# A nanobody on a bacterial single-stranded DNA-binding protein: substitutions at the interface

The target is a single-stranded DNA-binding protein from Clostridia, a member of a family that coats and protects exposed DNA strands. The binder is a nanobody, a single antibody domain that recognizes its target mainly through three loops, CDR1, CDR2 and CDR3. Every structure here is a computed model, and every verdict on binding is calculated from such models, not measured at the bench.

Target sequence: MNNVSLVGRLAGDPGLRYTEGGTALAGFVLAVDRPYTDENGEKEVEFIKIVAFGKVGEACAKYLSKGRRVGVGGSLRTARWQGEDGRSRQRVEVVARMVEFLDGKHRYEQNANEENEGSESNG

Starting nanobody sequence: QVQLVESGGGLVQSGDSLRLSCTASGRIDNNWLVGWYRQAPGKRRELVADILGPSTKNYADSVKGRFTISRDNTKDTVYLQMNSLKPEDTAVYYCNAEDVVRYLNYWGKGTQVTVSS

Predicted starting complex, target first:
């Protein structure tokens, strides 16, 4: 079983590109708090690359930006490639199956004038 | 296009410290993996250290405990503090910046570090 669940904030704006077959491929880096603070009382934060394909990816690229809070459900994977130096490199990343948008504060403040009509018509 | 300019290299004695800086001409944010590579004469370029976001750091085994990478996104700058330098640290040090979500990759021209015994 390979399941990962994360809650965190986007460290920067997502990127969007498309595969040769036309499938959307979105990426972002997620800042995830560790479960405890260090000895100085500071939170430790992990930065994790997230990849989302298809409609999940398109929604991320369209609606998310730096600082937004999301829940991510997906699978852990080690991406591997060779660098220009001929050495193998690897990066741990998450392939998201689901991204839930959790941060309502910034979007709520930006959409206050439109909130009544949009929320009920969208379900 | 992002241009990377390294500074802080020089000639020092074994046991000394140096601080390298790499400044980007464009914005580098927490989507960017930024780091330092080095190339000694006759050798392949190798990773020294990199950092994703402000705190997700990786070091080559040969420099762990002696080198510290950090970054300041408000200045679009990454630093490499090199302590307890050894002659085998002699190399040209290159800054690398990769936007990991857009798959853009840039290199600096390098700065020479020479450590005499």
């Amino acid at each position: 079983m390979n399941n990962v669940s994360l809650v965190g904030r986007l460290a920067g704006d997502p990127g969007l590109r498309y595969t040769e077959g036309g499938t959307a491929l979105a990426g972002f880096v997620l800042a995830v708090d560790r479960p405890y603070t260090d000895e100085n009382g500071e939170k430790e934060v992990e930065f994790i690359k997230i990849v989302a394909f298809g409609k999940v990816g398109e929604a991320c690229a369209k609606y998310l930006s730096k600082g937004r809070r999301v829940g991510v459900g997906g699978s852990l994977r080690t991406a591997r490639w060779q660098g220009e130096d001929g050495r193998s490199r690897q990066r741990v990343e998450v392939v998201a199956r689901m991204v839930e948008f959790l941060d309502g504060k910034h979007r709520y403040e930006q959409n206050a004038n439109e909130e009544n009509e949009g929320s009920e018509s969208n379900g | 296009q992002v241009q990377l300019v390294e500074s802080g290299g020089g000639l020092v004695q074994s046991g000394d410290s140096l601080r390298l800086s790499c400044t980007a001409s464009g914005r580098i944010d927490n989507n960017w993996l930024v780091g330092w590579y080095r190339q000694a004469p006759g050798k392949r370029r190798e990773l020294v250290a990199d950092i994703l976001g402000p705190s997700t750091k990786n070091y080559a085994d040969s420099v762990k405990g002696r080198f510290t990478i950090s970054r300041d996104n408000t200045k679009d700058t990454v630093y490499l503090q090199m302590n307890s330098l050894k002659p085998e640290d002699t190399a040209v040090y290159y800054c690398n910046a990769e936007d990991v979500v857009r798959y853009l990759n840039y290199w600096g021209k390098g700065t020479q570090v020479t450590v005499s015994s």

Residues are numbered sequentially along each chain as shown, not by an antibody scheme.

## The site

The target offers a mixed surface. Its strands carry a basic group, Arg17, Lys49, Arg87, Arg89 and Arg91, alongside nonpolar Leu25, Val29 and Phe47. Small glycines, Gly15 and Gly27, leave little side chain in the way. A loop at one edge is acidic, with Glu84 and Asp85, and another loop runs through Ala11, Gly12 and Asp13.

In the starting model, CDR1 of the nanobody lies near the Ala11 to Asp13 loop, where binder Asn31 hydrogen-bonds to the backbone of target Asp13. CDR2 lies along Val45 and Phe47, with Ser55 and Thr56 hydrogen-bonding to their backbones. CDR3 covers the basic strands: binder Glu98 pairs with target Arg91, while Val101 sits against Gly15, Gly27, Phe28 and Lys49. Each trial below alters the incumbent, the best design so far, and is compared with it.

## Trial 1: p.Arg102Ser

The substitution is in CDR3. In the incumbent, the Arg102 side chain hydrogen-bonds to the backbone of target Pro14 and rests against Gly15. Serine keeps a polar group but is much shorter and carries no charge.

Computed binding goes down by a large margin, and the incumbent stays. The model no longer gives a trustworthy placement of the nanobody, so no new contacts can be read. A likely reason is that serine is too short to replace what arginine does here.

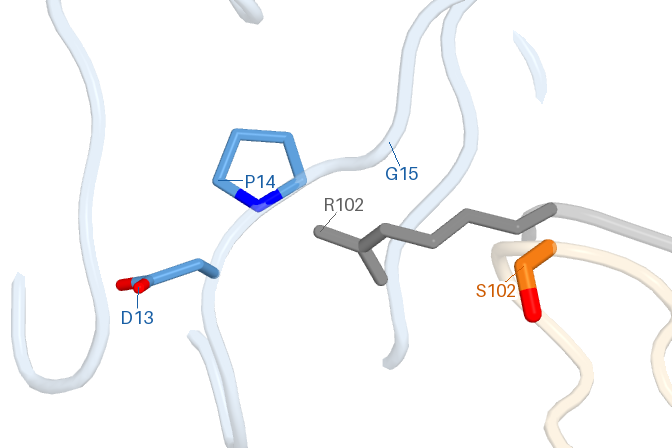
Close-up of p.Arg102Ser near target Asp13, Pro14 and Gly15, with the old side chain in gray, the new one in orange and the target's residues in blue. These views use one predicted model apiece and draw its polar contacts as dashes; the text follows the consensus of the predictions, so the two can differ.

## Trial 2: p.Val101Leu with p.Tyr103Gly

Both substitutions are in CDR3. Val101 fills a nonpolar spot beside target Gly15, Gly27 and Phe28, also touching Lys49. Tyr103 lies against target Arg17 and hydrogen-bonds to Lys49. Leucine is slightly larger than valine; glycine has no side chain at all.

The pair underperforms badly in silico, and the incumbent is retained. Its placement on the target is unreliable, which leaves the new contacts unknown. Losing the whole tyrosine side chain plausibly matters, but the trial cannot separate that from the change at 101.

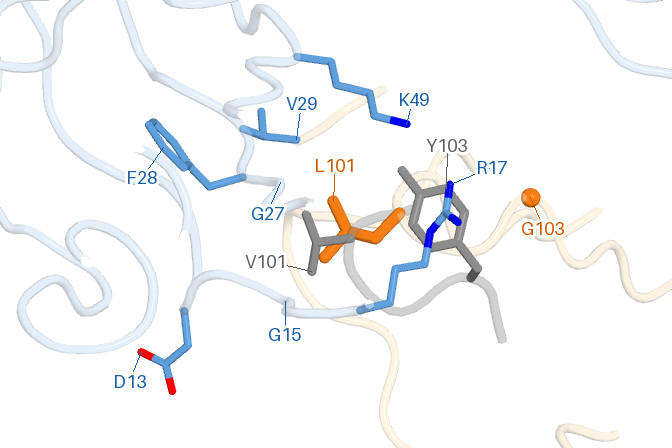
Close-up of p.Val101Leu and p.Tyr103Gly, with target Arg17, Phe28 and Lys49 among the residues drawn.

## Trial 3: p.Ser55Arg with p.Thr56Met

These neighbors sit in CDR2. The Ser55 side chain hydrogen-bonds to the backbone of target Val45, and the Thr56 side chain does the same with Phe47. The substitutions bring in a long, positively charged side chain and a long, nonpolar one.

The calculation strongly disfavors the pair, so the incumbent does not change. Again no dependable placement emerges. Two small hydroxyl side chains have been exchanged for much bulkier ones, which may be more than this close-fitting stretch accepts, though neither substitution can be blamed alone.

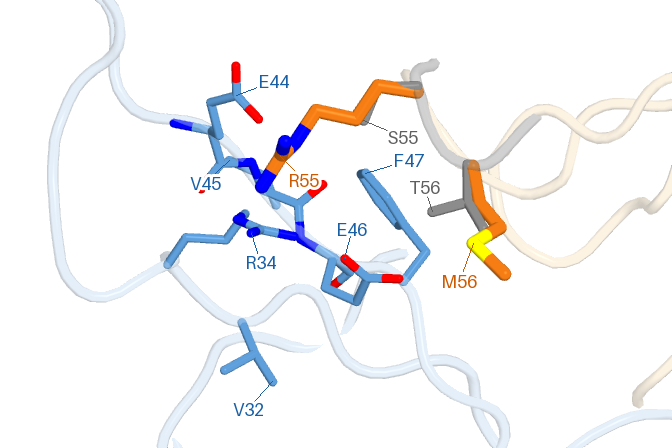
Close-up of p.Ser55Arg and p.Thr56Met, laid onto the earlier design's pose, near target Val45, Glu46 and Phe47.

## Trial 4: p.Trp32Tyr with p.Pro54Thr

Trp32, in CDR1, has no lasting contact with the target. Pro54, in CDR2, rests against target Phe47. The first substitution trades one aromatic residue for a smaller one with a hydroxyl; the second trades a rigid ring for a small polar side chain.

The modelled interface improves greatly, and this design becomes the incumbent, carrying both substitutions forward. Yet Tyr32 still has no lasting contact, and Thr54 touches Phe47 less than proline did. The gains appear elsewhere: the backbone of binder Arg45 hydrogen-bonds to target Arg87, and binder Asn105 comes up against Glu84. The contacts at the substituted positions do not explain the improvement, and the two effects remain unseparated.

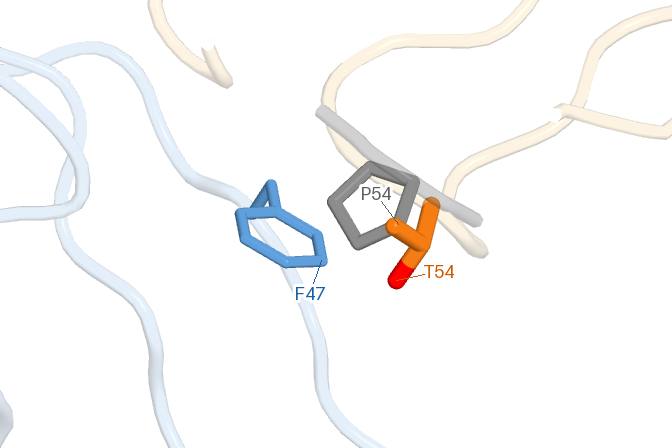
Close-up of p.Pro54Thr beside target Phe47.

## Trial 5: p.Leu33Asp with p.Arg102Tyr

Leu33, in CDR1, only grazes target Arg91. Arg102, in CDR3, still hydrogen-bonds to the backbone of Pro14. Aspartate places a negative charge near a basic residue, while tyrosine replaces a charged chain with an aromatic ring.

Predicted binding is far weaker, and the incumbent stands. With no credible placement, whether Asp33 ever meets Arg91 is unknown. Tyrosine lacks the positive charge and flexible length of Arg102, a plausible handicap given the result with serine, but Asp33 may share the fault.

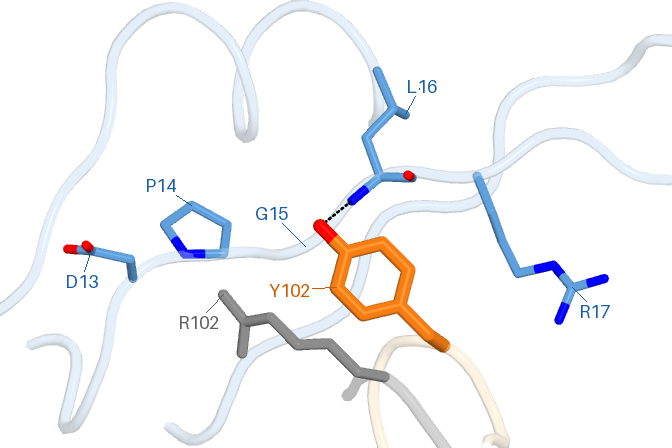
Close-up of p.Arg102Tyr, with target Asp13, Pro14, Gly15, Leu16 and Arg17 drawn.

## Trial 6: p.Leu33Tyr with p.Asp50Glu

Position 33 is revisited, now with an aromatic residue in place of the leucine that grazes Arg91. Asp50, at the start of CDR2, has no lasting target contact. Glutamate keeps its negative charge and adds length.

The pair outperforms the incumbent in silico and replaces it, so both substitutions are carried forward. Tyr33 now lies against target Arg91, and Glu50 forms salt bridges with both Arg89 and Arg91. In the framework, binder Arg44 meets Glu84 and Asp85, and Arg45 exchanges its backbone hydrogen bond to Arg87 for a salt bridge with Glu84. Val100 and Val101 give up some contact with Arg91 and Lys49. The likeliest reason is better charge pairing, with the share due to Tyr33 left open.

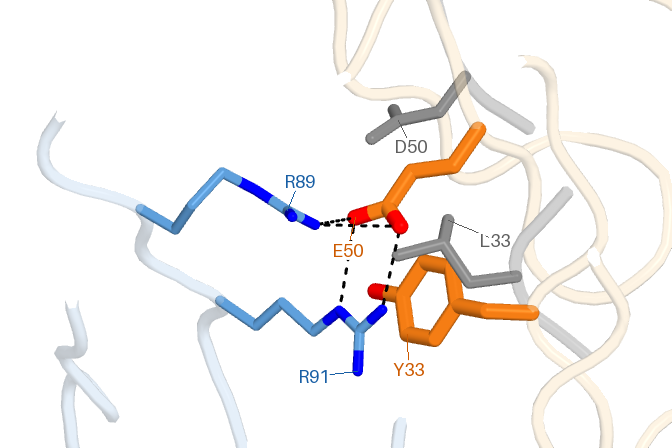
Close-up of p.Leu33Tyr and p.Asp50Glu near target Arg89 and Arg91.

## Trial 7: p.Thr54Ile

This single substitution in CDR2 exchanges a small polar residue for a nonpolar one. Thr54 makes only slight contact with target Phe47, and isoleucine offers more greasy surface to that aromatic ring.

The calculation disfavors it heavily, and the incumbent keeps threonine. Ile54 does gain firmer contact with Phe47, just as its chemistry suggests. That extra contact does not explain the large predicted loss, and nothing else in the model accounts for it.

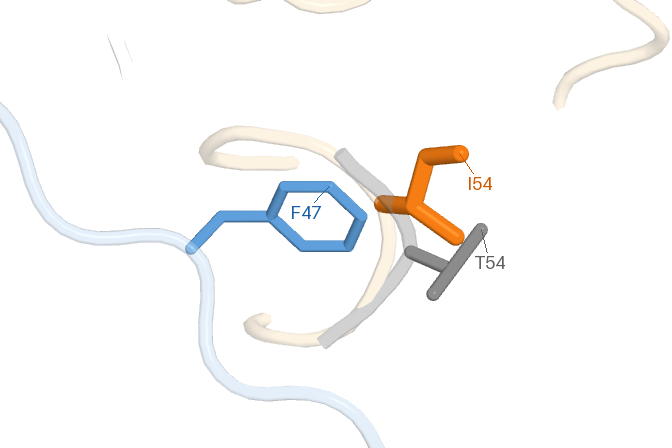
Close-up of p.Thr54Ile beside target Phe47.

## Trial 8: p.Val34Leu

Val34 belongs to CDR1 but has no lasting contact with the target. Leucine is also nonpolar, and only a little larger.

Computed binding is essentially unchanged, and the incumbent stays as it is. Leu34 makes no lasting contact either. A conservative exchange away from the interface would be expected to matter little.

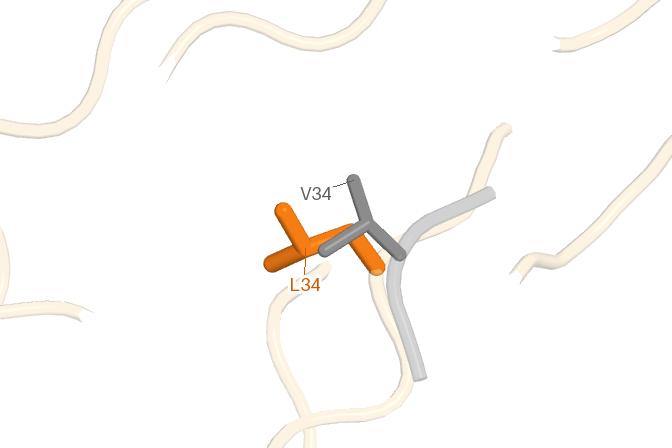
Close-up of p.Val34Leu, where no target residue is close enough to be drawn.

## Trial 9: p.Asn31Leu with p.Asn58Glu

Asn31, in CDR1, touches target Gly12, and its side chain hydrogen-bonds to the backbone of Asp13. Asn58, in CDR2, has a light contact with Gln90 and Arg91. Leucine removes polarity at the first position; glutamate adds negative charge at the second, near a basic residue.

The modelled interface deteriorates severely, and neither substitution is kept. The nanobody's placement cannot be trusted, so any attraction between Glu58 and Arg91 remains untested. Leucine cannot make the side-chain hydrogen bond of Asn31, which may contribute.

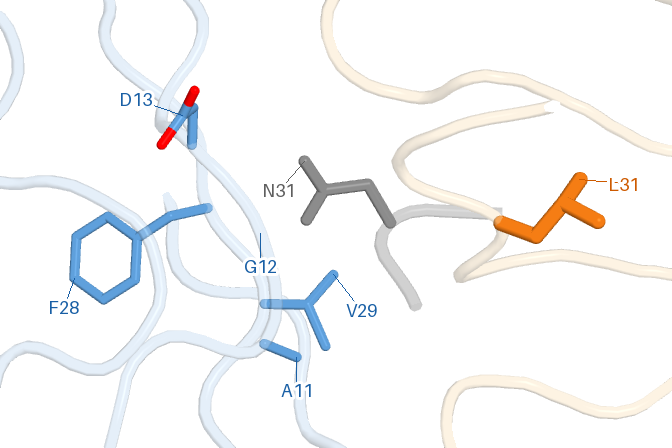
Close-up of p.Asn31Leu, laid onto the earlier design's pose, with target Gly12 and Asp13 among the residues drawn.

## Trial 10: p.Glu50Asp with p.Leu52His

Both positions are in CDR2. Glu50 holds salt bridges with target Arg89 and Arg91, and Leu52 lies against Val29 and Phe47. Aspartate is the shorter acid; histidine replaces a nonpolar chain with a more polar ring.

Predicted binding is much weaker, leaving the incumbent in place. Asp50 has no lasting target contact, whereas His52 still touches Val29 and Phe47. Nearby, Thr56 loses its hydrogen bond to the Phe47 backbone and Arg44 its contact with Glu84, while the backbones of binder Arg45 and target Asp85 form a hydrogen bond. The shorter acid's lost salt bridges are a plausible cause, but histidine's part is unresolved.

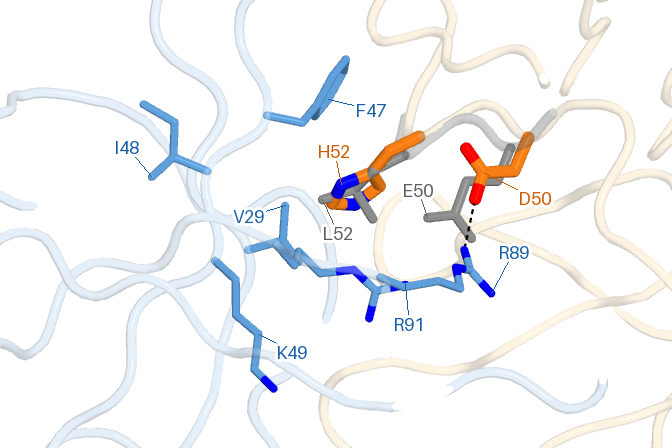
Close-up of p.Glu50Asp and p.Leu52His, with target Val29, Phe47, Arg89 and Arg91 among the residues drawn.

## Trial 11: p.Asn30Met with p.Thr56Phe

Asn30, in CDR1, rests against target Ala11 and Phe47. Thr56, in CDR2, hydrogen-bonds through its side chain to the backbone of Phe47. Both replacements are larger and nonpolar, and both might seem suited to an aromatic neighbor.

The pair is disfavored by the calculation, by a plain rather than a large margin, and the incumbent remains. Met30 keeps the contacts with Ala11 and Phe47. Phe56 touches Phe47 only lightly, and its side chain cannot form the lost hydrogen bond, the likelier source of the weakness.

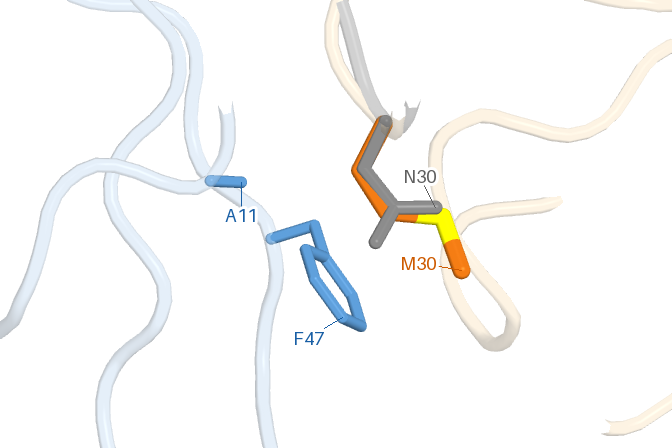
Close-up of p.Asn30Met near target Ala11 and Phe47.

## Trial 12: p.Asp99His

Asp99 is in CDR3 and has no lasting target contact. The substitution removes a negative charge and supplies a larger, aromatic side chain.

Computed binding goes up, and the design with His99 becomes the incumbent. His99 itself only brushes target Gly15. Around it, binder Asn31 gains a hydrogen bond to the backbone of Val29, Tyr33 reaches Lys49, and the Val101 backbone hydrogen-bonds to Arg17. Leu52 loses its contact with Phe47, and Val101 its contact with Phe28. The improvement seems to come from this slight resettling rather than from the touch on Gly15.

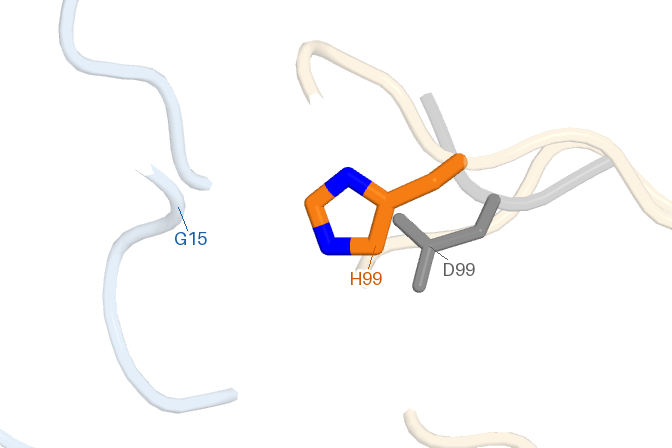
Close-up of p.Asp99His near target Gly15.

## Trial 13: p.Glu50Asp with p.Glu98Asp

Glutamate 50, in CDR2, pairs with target Arg89 and Arg91; glutamate 98, in CDR3, pairs with Arg91. Each substitution keeps the negative charge and shortens the side chain.

The double substitution underperforms by a wide margin in silico, and both glutamates stay in the incumbent. Asp50 and Asp98 still pair with Arg91, but the link to Arg89 is gone and the nanobody shifts on the target. Charge alone is apparently not enough; reach probably counts too, though the trial does not show at which position.

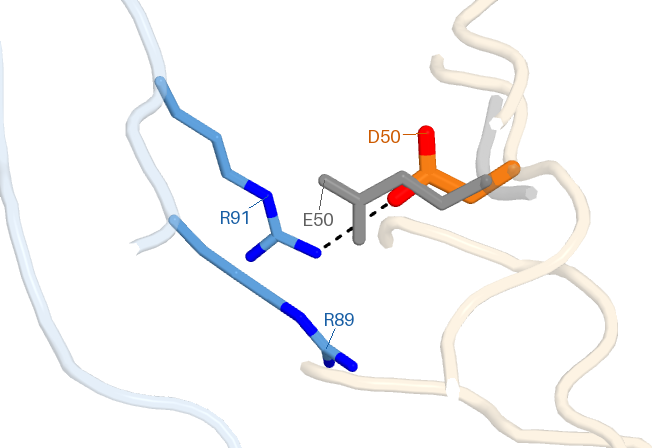
Close-up of p.Glu50Asp near target Arg89 and Arg91.

## Trial 14: p.Tyr33Gln with p.Glu50Trp

Tyr33, in CDR1, lies against target Lys49 and Arg91, and Glu50 forms its two salt bridges. Glutamine is polar but not aromatic, while tryptophan is aromatic but uncharged.

Predicted binding is weaker, and the incumbent holds. Gln33 hydrogen-bonds to Lys49, and Trp50 finds Phe47, so both newcomers make contacts, but in a different placement of the nanobody. The loss of Glu50's negative charge opposite two arginines is a reasonable explanation, with Gln33 as a possible contributor.

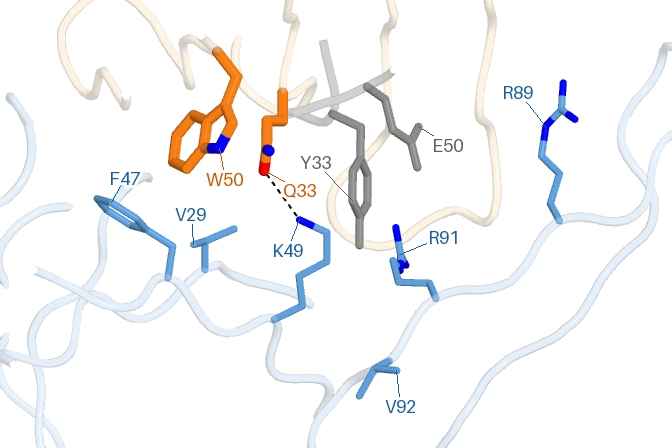
Close-up of p.Tyr33Gln and p.Glu50Trp, with target Phe47, Lys49, Arg89 and Arg91 among the residues drawn.

## Trial 15: p.Gly53Val

Gly53, in CDR2, comes only lightly into contact with target Phe47. Valine adds a branched, nonpolar side chain where there was none.

The substitution is strongly disfavored by the calculation, and glycine remains in the incumbent. The model offers no reliable placement, so the contacts of Val53 are unknown. The added bulk may not fit at this point in the loop.

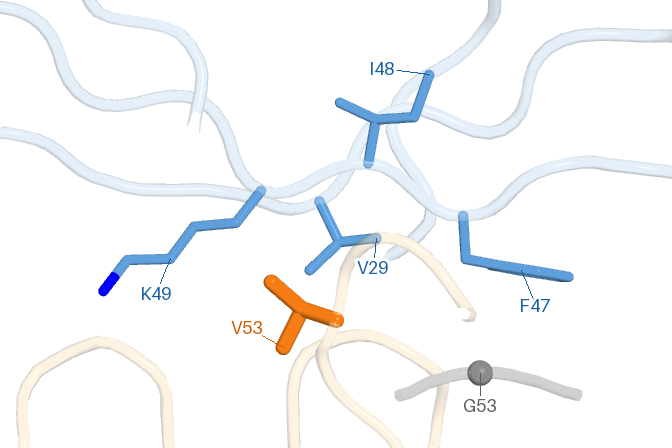
Close-up of p.Gly53Val, laid onto the earlier design's pose, with target Val29, Phe47, Ile48 and Lys49 drawn.

## Trial 16: p.Tyr33Glu with p.Thr54Gly

Tyr33 touches target Lys49 and Arg91, and Thr54 has its slight contact with Phe47. Glutamate brings a negative charge to two basic residues, and glycine strips position 54 of its side chain.

Computed binding falls sharply, and the incumbent is unchanged. No credible placement results, so the expected attraction of Glu33 cannot be checked. Tyrosine's aromatic surface may be worth more here than an added charge, but Gly54 could equally be responsible.

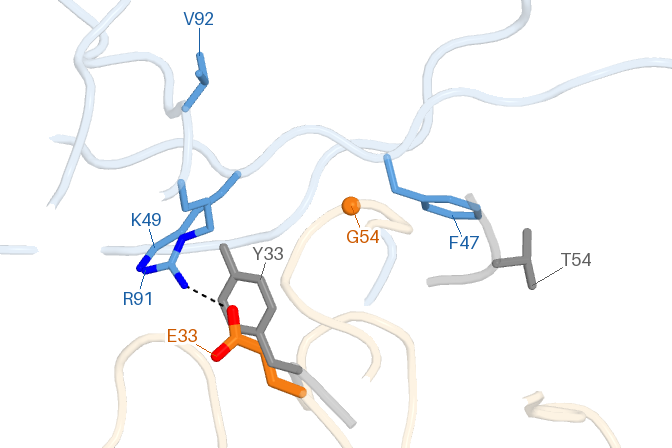
Close-up of p.Tyr33Glu and p.Thr54Gly, with target Phe47, Lys49, Arg91 and Val92 drawn.

## Trial 17: p.Thr56Met with p.Val101Arg

Thr56 hydrogen-bonds to the backbone of target Phe47. Val101 sits among Gly15, Arg17, Leu25 and Gly27, with its own backbone hydrogen-bonded to Arg17. Methionine is longer and nonpolar; arginine is long and positively charged.

The modelled interface deteriorates greatly, and the incumbent stays. The nanobody again lacks a dependable placement. Arginine puts bulk and positive charge into a snug spot beside target Arg17, a likely problem, while Met56 may add its own cost.

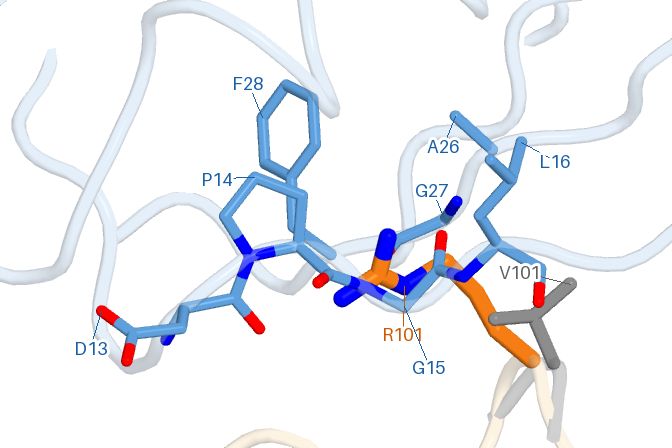
Close-up of p.Val101Arg, laid onto the earlier design's pose, with target Gly15, Leu16 and Gly27 among the residues drawn.

## Trial 18: p.His99Asn

The substitution returns to CDR3, where His99 brushes target Gly15. Asparagine is smaller and polar, without an aromatic ring.

Asparagine gives weaker predicted binding, and histidine is kept. Asn99 has no lasting target contact, and the surrounding changes seen when histidine arrived are reversed: Asn31, Tyr33 and Val101 lose the contacts they had gained, while Leu52 and Val101 regain Phe47 and Phe28. Since asparagine is also uncharged, removing Asp99's negative charge cannot be the whole story; histidine's larger ring probably matters.

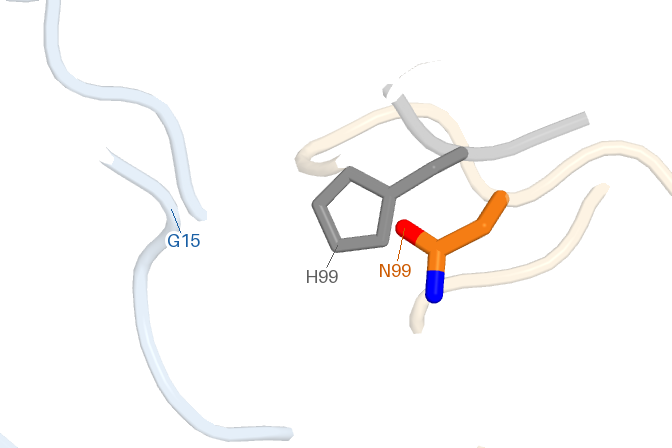
Close-up of p.His99Asn near target Gly15.

## The final design

The overall best is the incumbent established in trial 12. It combines p.Trp32Tyr, p.Leu33Tyr, p.Asp50Glu, p.Pro54Thr and p.Asp99His, and its predicted binding is far stronger than that of the starting nanobody.

Final nanobody sequence: QVQLVESGGGLVQSGDSLRLSCTASGRIDNNYYVGWYRQAPGKRRELVAEILGTSTKNYADSVKGRFTISRDNTKDTVYLQMNSLKPEDTAVYYCNAEHVVRYLNYWGKGTQVTVSS

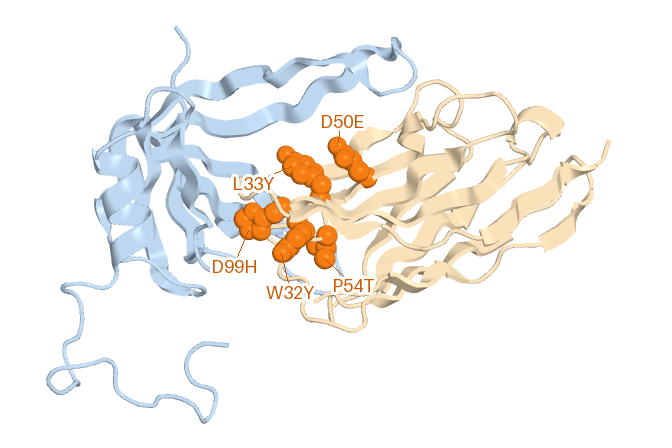
The whole final complex, with the target in pale blue, the binder in pale orange and the side chains that differ from the start as orange spheres.

## What this target wants from a binder

Opposite target Arg89 and Arg91, the predictions favor long acidic side chains. Glu50 spans both arginines and Glu98 pairs with Arg91. Aspartate at 50 does poorly in two pairs, one of them including aspartate at 98, so length seems to matter as well as charge. Tyrosine at 33 suits Lys49 and Arg91; glutamine and glutamate there both belong to losing pairs. At the acidic edge, framework Arg44 and Arg45 complement Glu84 and Asp85.

Along Val45 and Phe47, the predictions favor small polar residues, Ser55 and Thr56, that hydrogen-bond to the target's backbone. Bulky replacements at 56 lose in every pair tried. Gly53 and Thr54 are best left small: valine at 53 and isoleucine at 54 each fail alone, even though isoleucine gains contact with Phe47. More greasy contact is not a safe guide here.

In CDR3, the predictions favor Arg102 beside Pro14 and Gly15, compact Val101 among the glycines, and Tyr103 against Arg17. The case for arginine is clearest, since serine fails alone; the cases for valine and tyrosine rest on paired substitutions. Histidine at 99 is preferred to both aspartate and asparagine. Asn31, which hydrogen-bonds to the target's backbone, also looks worth keeping, while position 34 tolerates a similar nonpolar residue.

The things to avoid are shortened acids facing the arginines, positive charge or bulk near Arg17 and its neighboring glycines, and large side chains in the middle of CDR2.